Researcher: How does a binder cover a hydrophobic patch while satisfying the charges around it? This site on a DUF86 domain-containing protein from Actinomycetota mixes leucines and methionine with arginines on helices, beside aspartates on loops. The binder is a nanobody.

Target sequence: MTASRDDRLRRRLRDLQRFADDAAYTVELGAAAYLEDSSYGRVLRNNGRHIVVQVATVVEKLPPEFKAEYPDVDWVAIGRMRNLIAHHYDNVDDRLVFAALQRRIPALIERLFRDNGAS

Starting nanobody: QVQLQESGGGLVQPGGSLRLSCAASGFTFSDYPMSWVRQAPGEGREWVSYINAGGDIEYYADSVKGRFTIARDNVKNTLYLLMDSLKSDDTAVYYCARDPFGWVRGVDVDGLDVWGQGTQVTVSS

Predicted complex (target, then binder):
């Protein structure tokens, strides 16, 4: 792997970690606040939707050879989720988005970050 | 209308086997990961197994690993759970559920968007 490709991969993994940190912070504010029928709840839900879309967008940019090292990750499902939120989201339950912030995003990052040993 | 319908539950002795089926309709079954989830009386829902859309990635809870097999038939739009070496602790209502995210390992039952009505499995001597 060339230094240029290695640098781009590291940047993408850092981006994913930042989005995971944002997800954790959002979850820490609580499901009640997130789902509240208020301006505050709407801001949190817009933020949560954005985080999921950004994670999926960065995942799309990961090199195919990197993804091949993780055959136990359902890369297709991550892309489908982005499309659902971006184009057909009006009927998607925000409880599902919150669950993704709480469990799915951290699990993905842990799987990818642990194997790379990056700091 | 998106629907999932489980079948194949019943009463079985410890050490016995059952095959559960889940018929899917109203959506493109082959596009979605799927899970089995169970709920024992008075307990919360416990994730049991996951299979990705293509059927080439399978996960199992530690409590069932080596005894249960998840499978899918994307032509017949059917999900299966083959249960062997059943124990009394396996007694529960078993649900199939659609996973709209399907990402990696272990599954958040709160993140499953379509559920069947469930089928009862009872393991008793």
């Amino acid at each position: 792997m060339t230094a240029s490709r290695d640098d781009r991969l590291r940047r993408r993994l850092r981006d994913l970690q930042r989005f995971a940190d944002d997800a954790a912070y959002t979850v820490e504010l609580g499901a009640a606040a997130y789902l509240e029928d208020s301006s505050y709840g709407r801001v949190l839900r817009n933020n949560g939707r954005h985080i999921v879309v950004q994670v999926a967008t960065v995942v799309e940019k990961l090199p195919p050879e990197f993804k091949a090292e993780y055959p136990d990750v359902d890369w297709v499902a991550i892309g489908r989720m982005r499309n659902l939120i971006a184009h057909h989201y009006d009927n998607v339950d925000d409880r599902l988005v919150f669950a993704a912030l709480q469990r799915r995003i951290p699990a993905l990052i842990e799987r990818l970050f642990r194997d790379n040993g990056a700091s | 209308q998106v629907q999932l319908q489980e079948s194949g539950g019943g009463l079985v002795q410890p050490g016995g086997s059952l095959r559960l089926s889940c018929a899917a309709s109203g959506f493109t079954f082959s596009d979605y990961p799927m899970s089995w989830v169970r709920q024992a009386p008075g307990e919360g829902r416990e994730w049991v197994s996951y299979i990705n859309a293509g059927g080439d990635i399978e996960y199992y809870a530690d409590s069932v690993k080596g005894r249960f097999t998840i499978a899918r038939d994307n032509v017949k739009n059917t999900l299966y759970l083959l249960m062997d070496s059943l124990k009394s602790d396996d007694t529960a209502v078993y649900y199939c559920a659609r996973d709209p995210f399907g990402w990696v390992r272990g599954v958040d039952v709160d993140g499953l968007d379509v559920w069947g009505q469930g089928t009862q499995v009872t393991v008793s001597s």

Modeller: The structures are computer models, and every effect on binding is predicted from them rather than measured. Numbering runs sequentially along each chain, with no antibody scheme. Each design is compared with the template, meaning the best so far.

Researcher: The binder's Asn52, in CDR2, grazes target Asp74. Is Asn52→Leu predicted to make a better binder?

Modeller: No, a worse one. No reliable bound arrangement emerges. A bulky hydrocarbon may sit badly beside that carboxylate.

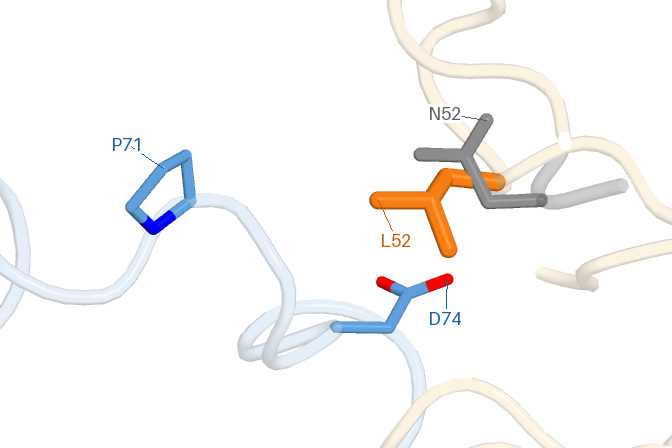
Asn52→Leu near target Pro71 and Asp74, with the old side chain gray, the new one orange and target residues blue. The close-ups each come from a single predicted structure, whose polar contacts are dashed; the discussion ignores those that don't recur across predictions.

Researcher: Pro100, in CDR3, brushes target Leu96. Is the Pro100→Glu design predicted to bind more strongly?

Modeller: No, it appears to bind more weakly, and its placement is uncertain. Proline may brace the loop, and a charge probably suits the neighbouring leucine poorly.

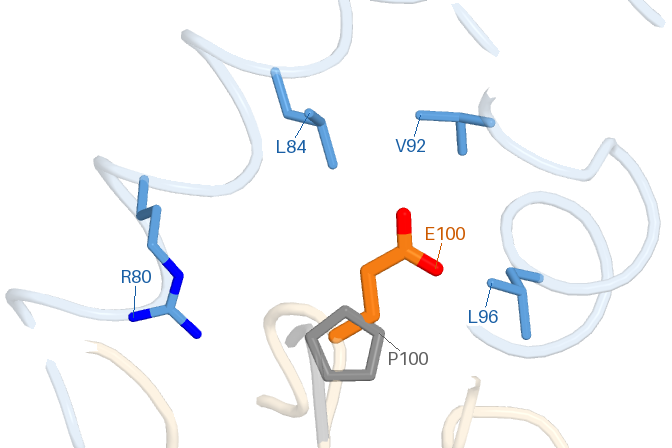
Pro100→Glu laid onto the template's pose, with target Arg80, Leu84, Val92 and Leu96.

Researcher: Asp31, in CDR1, hydrogen-bonds through its backbone to target Arg80. Would swapping the template for Asp31→Glu improve our hit?

Modeller: No, the prediction is a lateral change, so Asp31 stays. The bond persists, presumably because a backbone contact depends little on side-chain length.

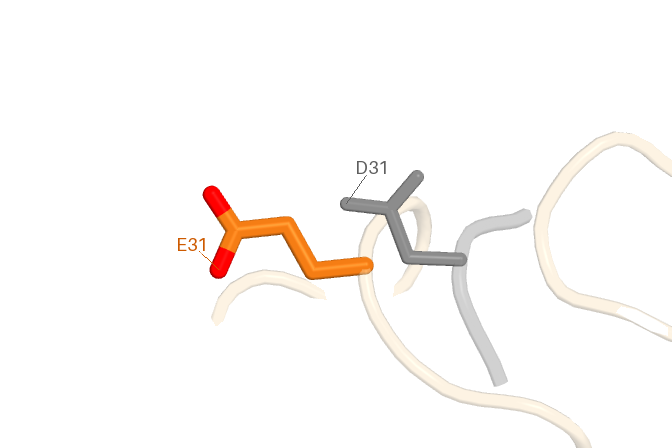
Asp31→Glu, with no target residue close enough to draw.

Researcher: CDR3's Leu112 lightly touches target Leu96 and Arg104. Does Leu112→Ser make a better binder in the model?

Modeller: No, a worse one, without a dependable pose. Such faint contacts hardly explain that; perhaps leucine supports the loop's shape.

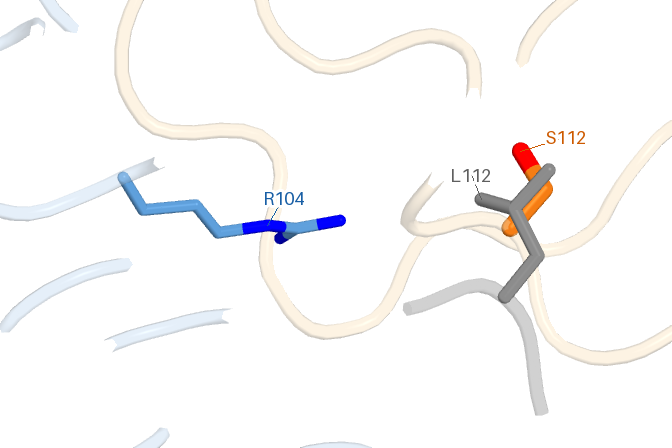
Leu112→Ser beside target Arg104.

Researcher: CDR3's Gly102 just reaches target Ala77 and Arg104. Is Gly102→Ala predicted to strengthen binding?

Modeller: No, it appears to weaken it, and the docking is unresolved. The loop may need glycine's backbone freedom or lack room for a methyl group.

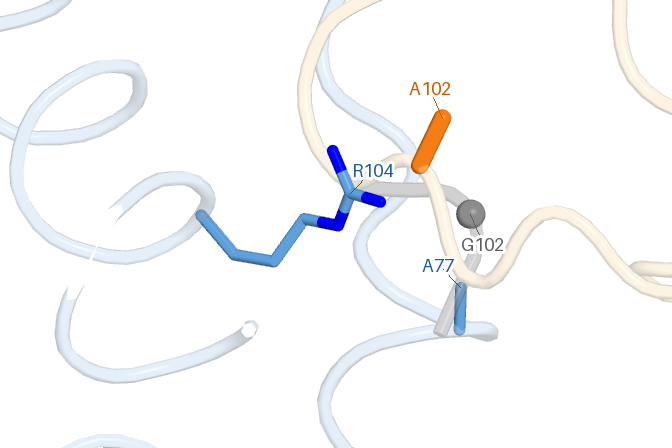
Gly102→Ala with target Ala77 and Arg104.

Researcher: CDR3's Phe101 rests against target Met81, Leu96, Ala100 and Arg104. Would moving to Phe101→Gly improve our hit?

Modeller: No, a predicted setback, with no trustworthy placement. Removing the ring probably leaves that largely hydrophobic patch uncovered.

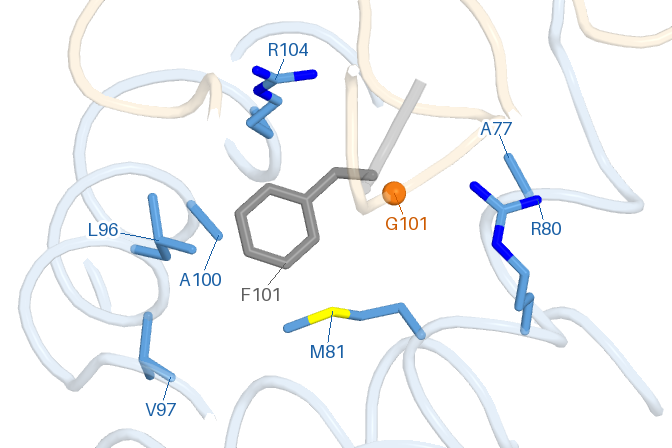
Phe101→Gly laid onto the template's pose, with target residues including Met81, Leu96, Ala100 and Arg104.

Researcher: Back at binder Asn52, with its faint contact to target Asp74, is Asn52→Ser expected to make a better binder?

Modeller: Yes, a far better one, and it becomes the template. Serine still only grazes Asp74, while binder Asp108 gains a salt bridge to target Arg104. A small polar residue may let the loops settle where asparagine and leucine do not, though the local contact doesn't explain so large a gain.

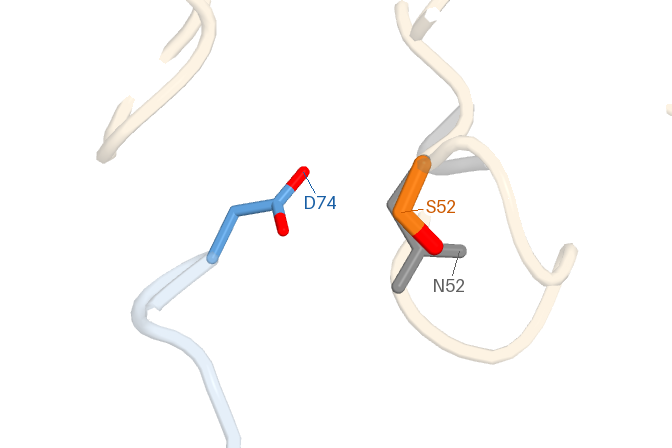
Asn52→Ser beside target Asp74.

Researcher: In this template, Phe101 lies against target Met81, Leu96 and Arg104. Is Phe101→Met predicted to bind more strongly?

Modeller: No, it appears comparable, so the template stands. Methionine meets target Met81, Leu84, Ala100 and Arg104, but binder Trp103 loses contact with target Val55, Ile78 and Met81. The gains and losses may cancel.

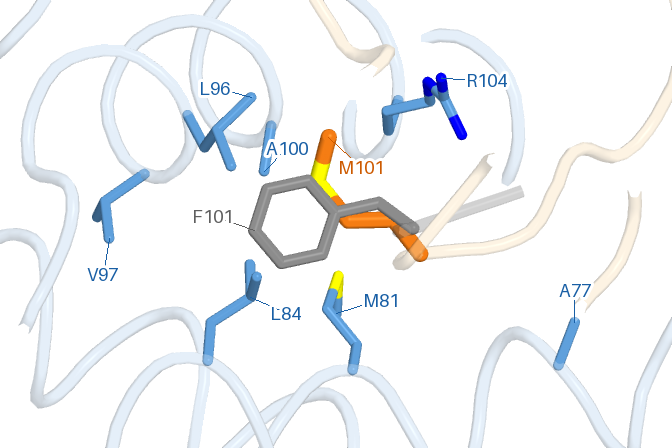
Phe101→Met among target residues including Met81, Leu84, Leu96, Ala100 and Arg104.

Researcher: Would replacing that same ring through Phe101→Val improve our hit?

Modeller: No, a large predicted setback. The model cannot place it with confidence. Valine is hydrophobic, but probably too short to span the patch.

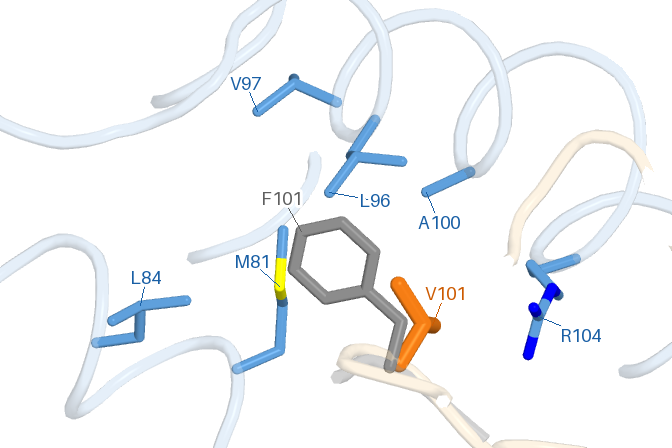
Phe101→Val with target residues including Met81, Leu96 and Arg104.

Researcher: Does Phe101→Ser, facing the same patch, make a better binder?

Modeller: No, it is predicted to be far worse, with an uncertain pose. Serine likely lacks both the reach and the nonpolar surface needed.

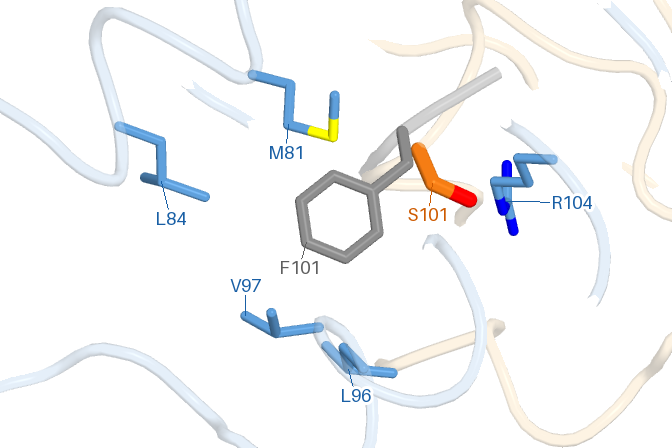
Phe101→Ser laid onto the template's pose, with target residues including Met81, Leu96 and Arg104.

Researcher: Is Phe101→Tyr, which adds a hydroxyl to that ring, predicted to bind more strongly?

Modeller: No, it appears to bind far more weakly, and no convincing complex forms. The hydroxyl may crowd the patch or be buried without a hydrogen-bond partner.

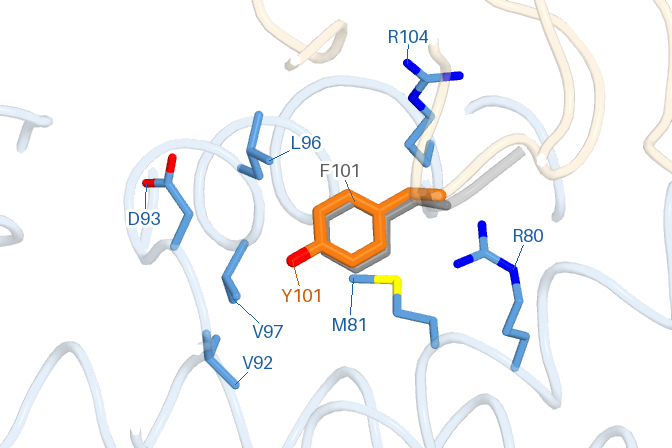
Phe101→Tyr with target residues including Met81, Val92, Asp93 and Leu96.

Researcher: CDR3's Trp103 contacts target Val55, Ile78, Met81, Arg104, Ile105 and Leu108, and shares a backbone-to-backbone hydrogen bond with target Asp74. Would swapping to Trp103→Gly improve our hit?

Modeller: Yes, a predicted improvement, and it joins Ser52 in the template. The side-chain packing disappears while the backbone bond survives. The contacts don't explain the gain; possibly the bulky indole strains the loop and glycine relaxes it.

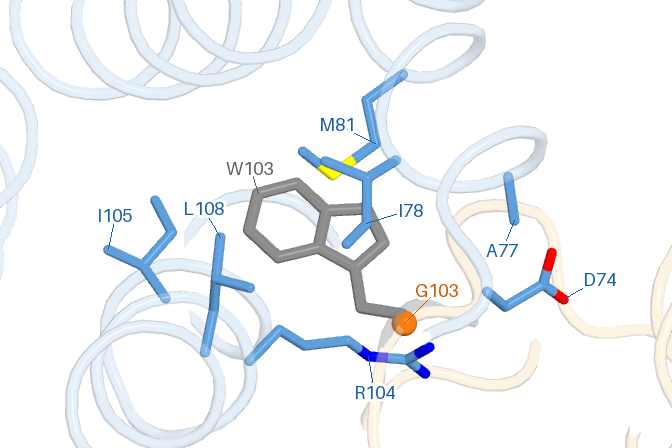
Trp103→Gly with target residues including Asp74, Ile78, Met81, Ile105 and Leu108.

Researcher: CDR3's Asp108 leans on target Arg103 and forms salt bridges with it and target Arg104. Does Asp108→Trp make a better binder?

Modeller: No, the prediction is about the same, so Asp108 stays. Tryptophan lies against target Arg103, Arg104 and Ala107, and binder Asp110 gains contact with Arg103. Broad packing may compensate for the lost charge pairs.

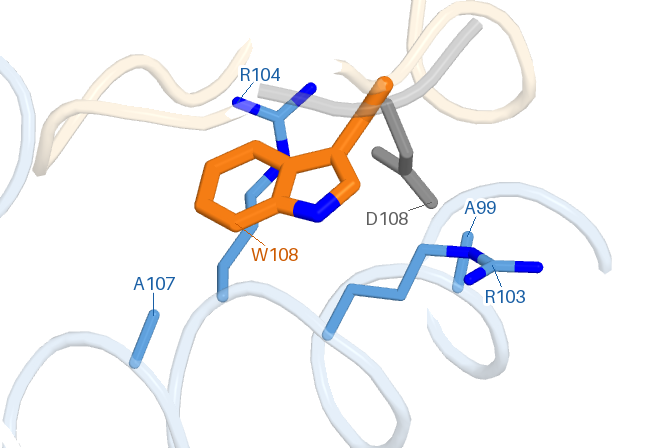
Asp108→Trp with target Ala99, Arg103, Arg104 and Ala107.

Researcher: With Gly103 in the template, Phe101 still touches target Met81, Leu96 and Arg104. Is Phe101→Met predicted to bind more strongly here?

Modeller: Yes, it appears to, and it becomes the template. Methionine keeps those partners and adds target Leu84 and Ala100. Binder Tyr59 gains a hydrogen bond to target Asp74's backbone. Target Arg104 gains packing from binder Val107 and a backbone hydrogen bond from binder Asp108, losing one from binder Gly111. Binder Val104 also leaves target Ala107. Since this mutation is neutral alongside Trp103, the flexible chain may fit better with the indole gone.

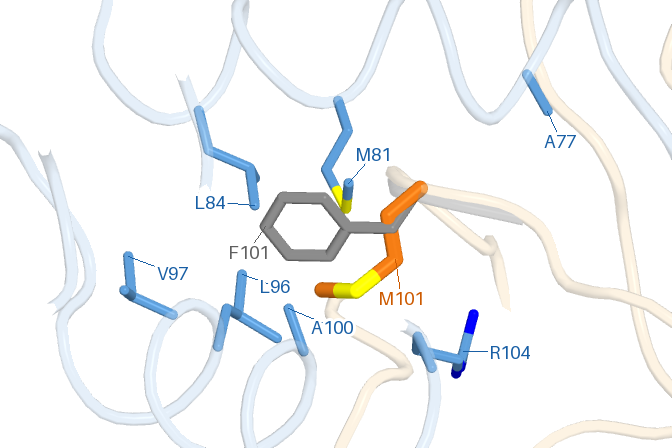
Phe101→Met in the Gly103 background, with target residues including Met81, Leu84, Leu96, Ala100 and Arg104.

Researcher: CDR3's Arg105 forms salt bridges with target Asp72 and Asp115, but presses against the like-charged target Arg111. Would switching to Arg105→Asp improve our hit?

Modeller: No, it's a lateral change in the prediction, so Arg105 stays. Aspartate finds no lasting target contact. Binder Val104 regains target Ala107, while binder Val107 loses target Arg104. Relief from repulsion may balance the lost salt bridges.

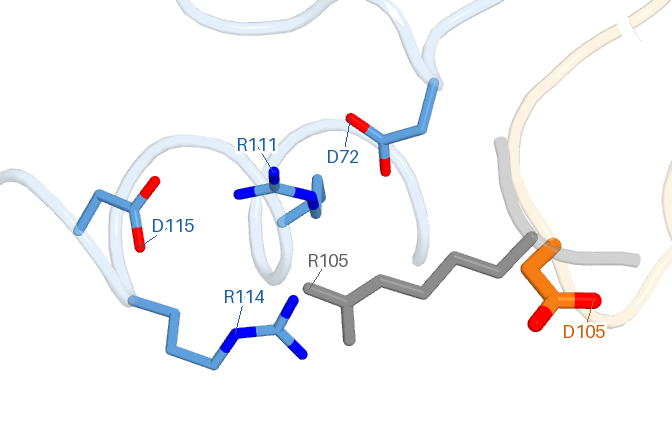
Arg105→Asp with target Asp72, Arg111, Arg114 and Asp115.

Researcher: Binder Asp108 now rests on target Arg103 and holds target Arg104 by a salt bridge and a backbone hydrogen bond. Is Asp108→Leu expected to make a better binder?

Modeller: No, a worse one. Leucine keeps only the Arg103 contact. Among other shifts, binder Asp110 gains a salt bridge to target Arg103, binder Arg105 loses its bridge to target Asp72, and binder Pro100 leaves target Leu84. Aspartate and tryptophan both engage Arg104, so losing that partner is a plausible cause.

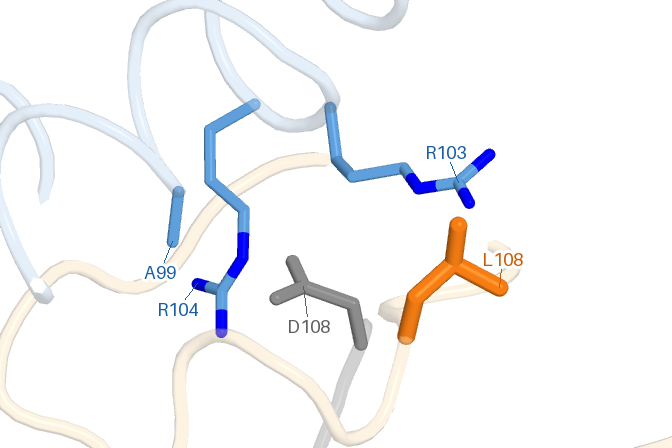
Asp108→Leu with target Ala99, Arg103 and Arg104.

Researcher: Which design is best overall?

Modeller: The one carrying Asn52→Ser, Trp103→Gly and Phe101→Met. It is predicted to be far better than the start, with a confidently modelled interface.

Its sequence: QVQLQESGGGLVQPGGSLRLSCAASGFTFSDYPMSWVRQAPGEGREWVSYISAGGDIEYYADSVKGRFTIARDNVKNTLYLLMDSLKSDDTAVYYCARDPMGGVRGVDVDGLDVWGQGTQVTVSS

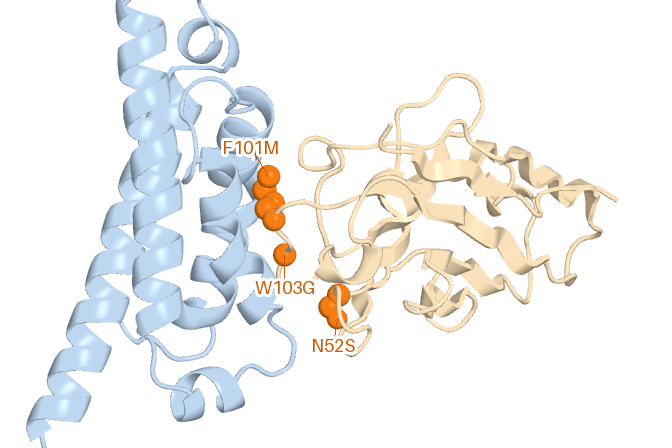
The whole complex, with the target pale blue, the binder pale orange and the changes at Ser52, Met101 and Gly103 as orange spheres.

Researcher: What does this target want from a binder?

Modeller: The predictions favor an interface carried mainly by CDR3. Binder position 101 needs a long nonpolar side chain over target Met81 and Leu96: phenylalanine serves, and methionine does better when 103 is glycine. Position 103 keeps its backbone bond to target Asp74 without any side chain. Binder Tyr50 and Tyr59 hydrogen-bond to that acidic loop, with a small serine favored nearby at 52, while binder Val104 covers target Val73 and Leu108.

Target Arg104 is a hub, paired with binder Asp99 and Asp108; tryptophan at 108 is comparable in an earlier template. Binder positions 31 and 105 tolerate the mutations tried. On the binder, the predictions argue against short or hydroxyl-bearing residues at 101, leucine at 52 or 108, glutamate at 100, alanine at 102 and serine at 112.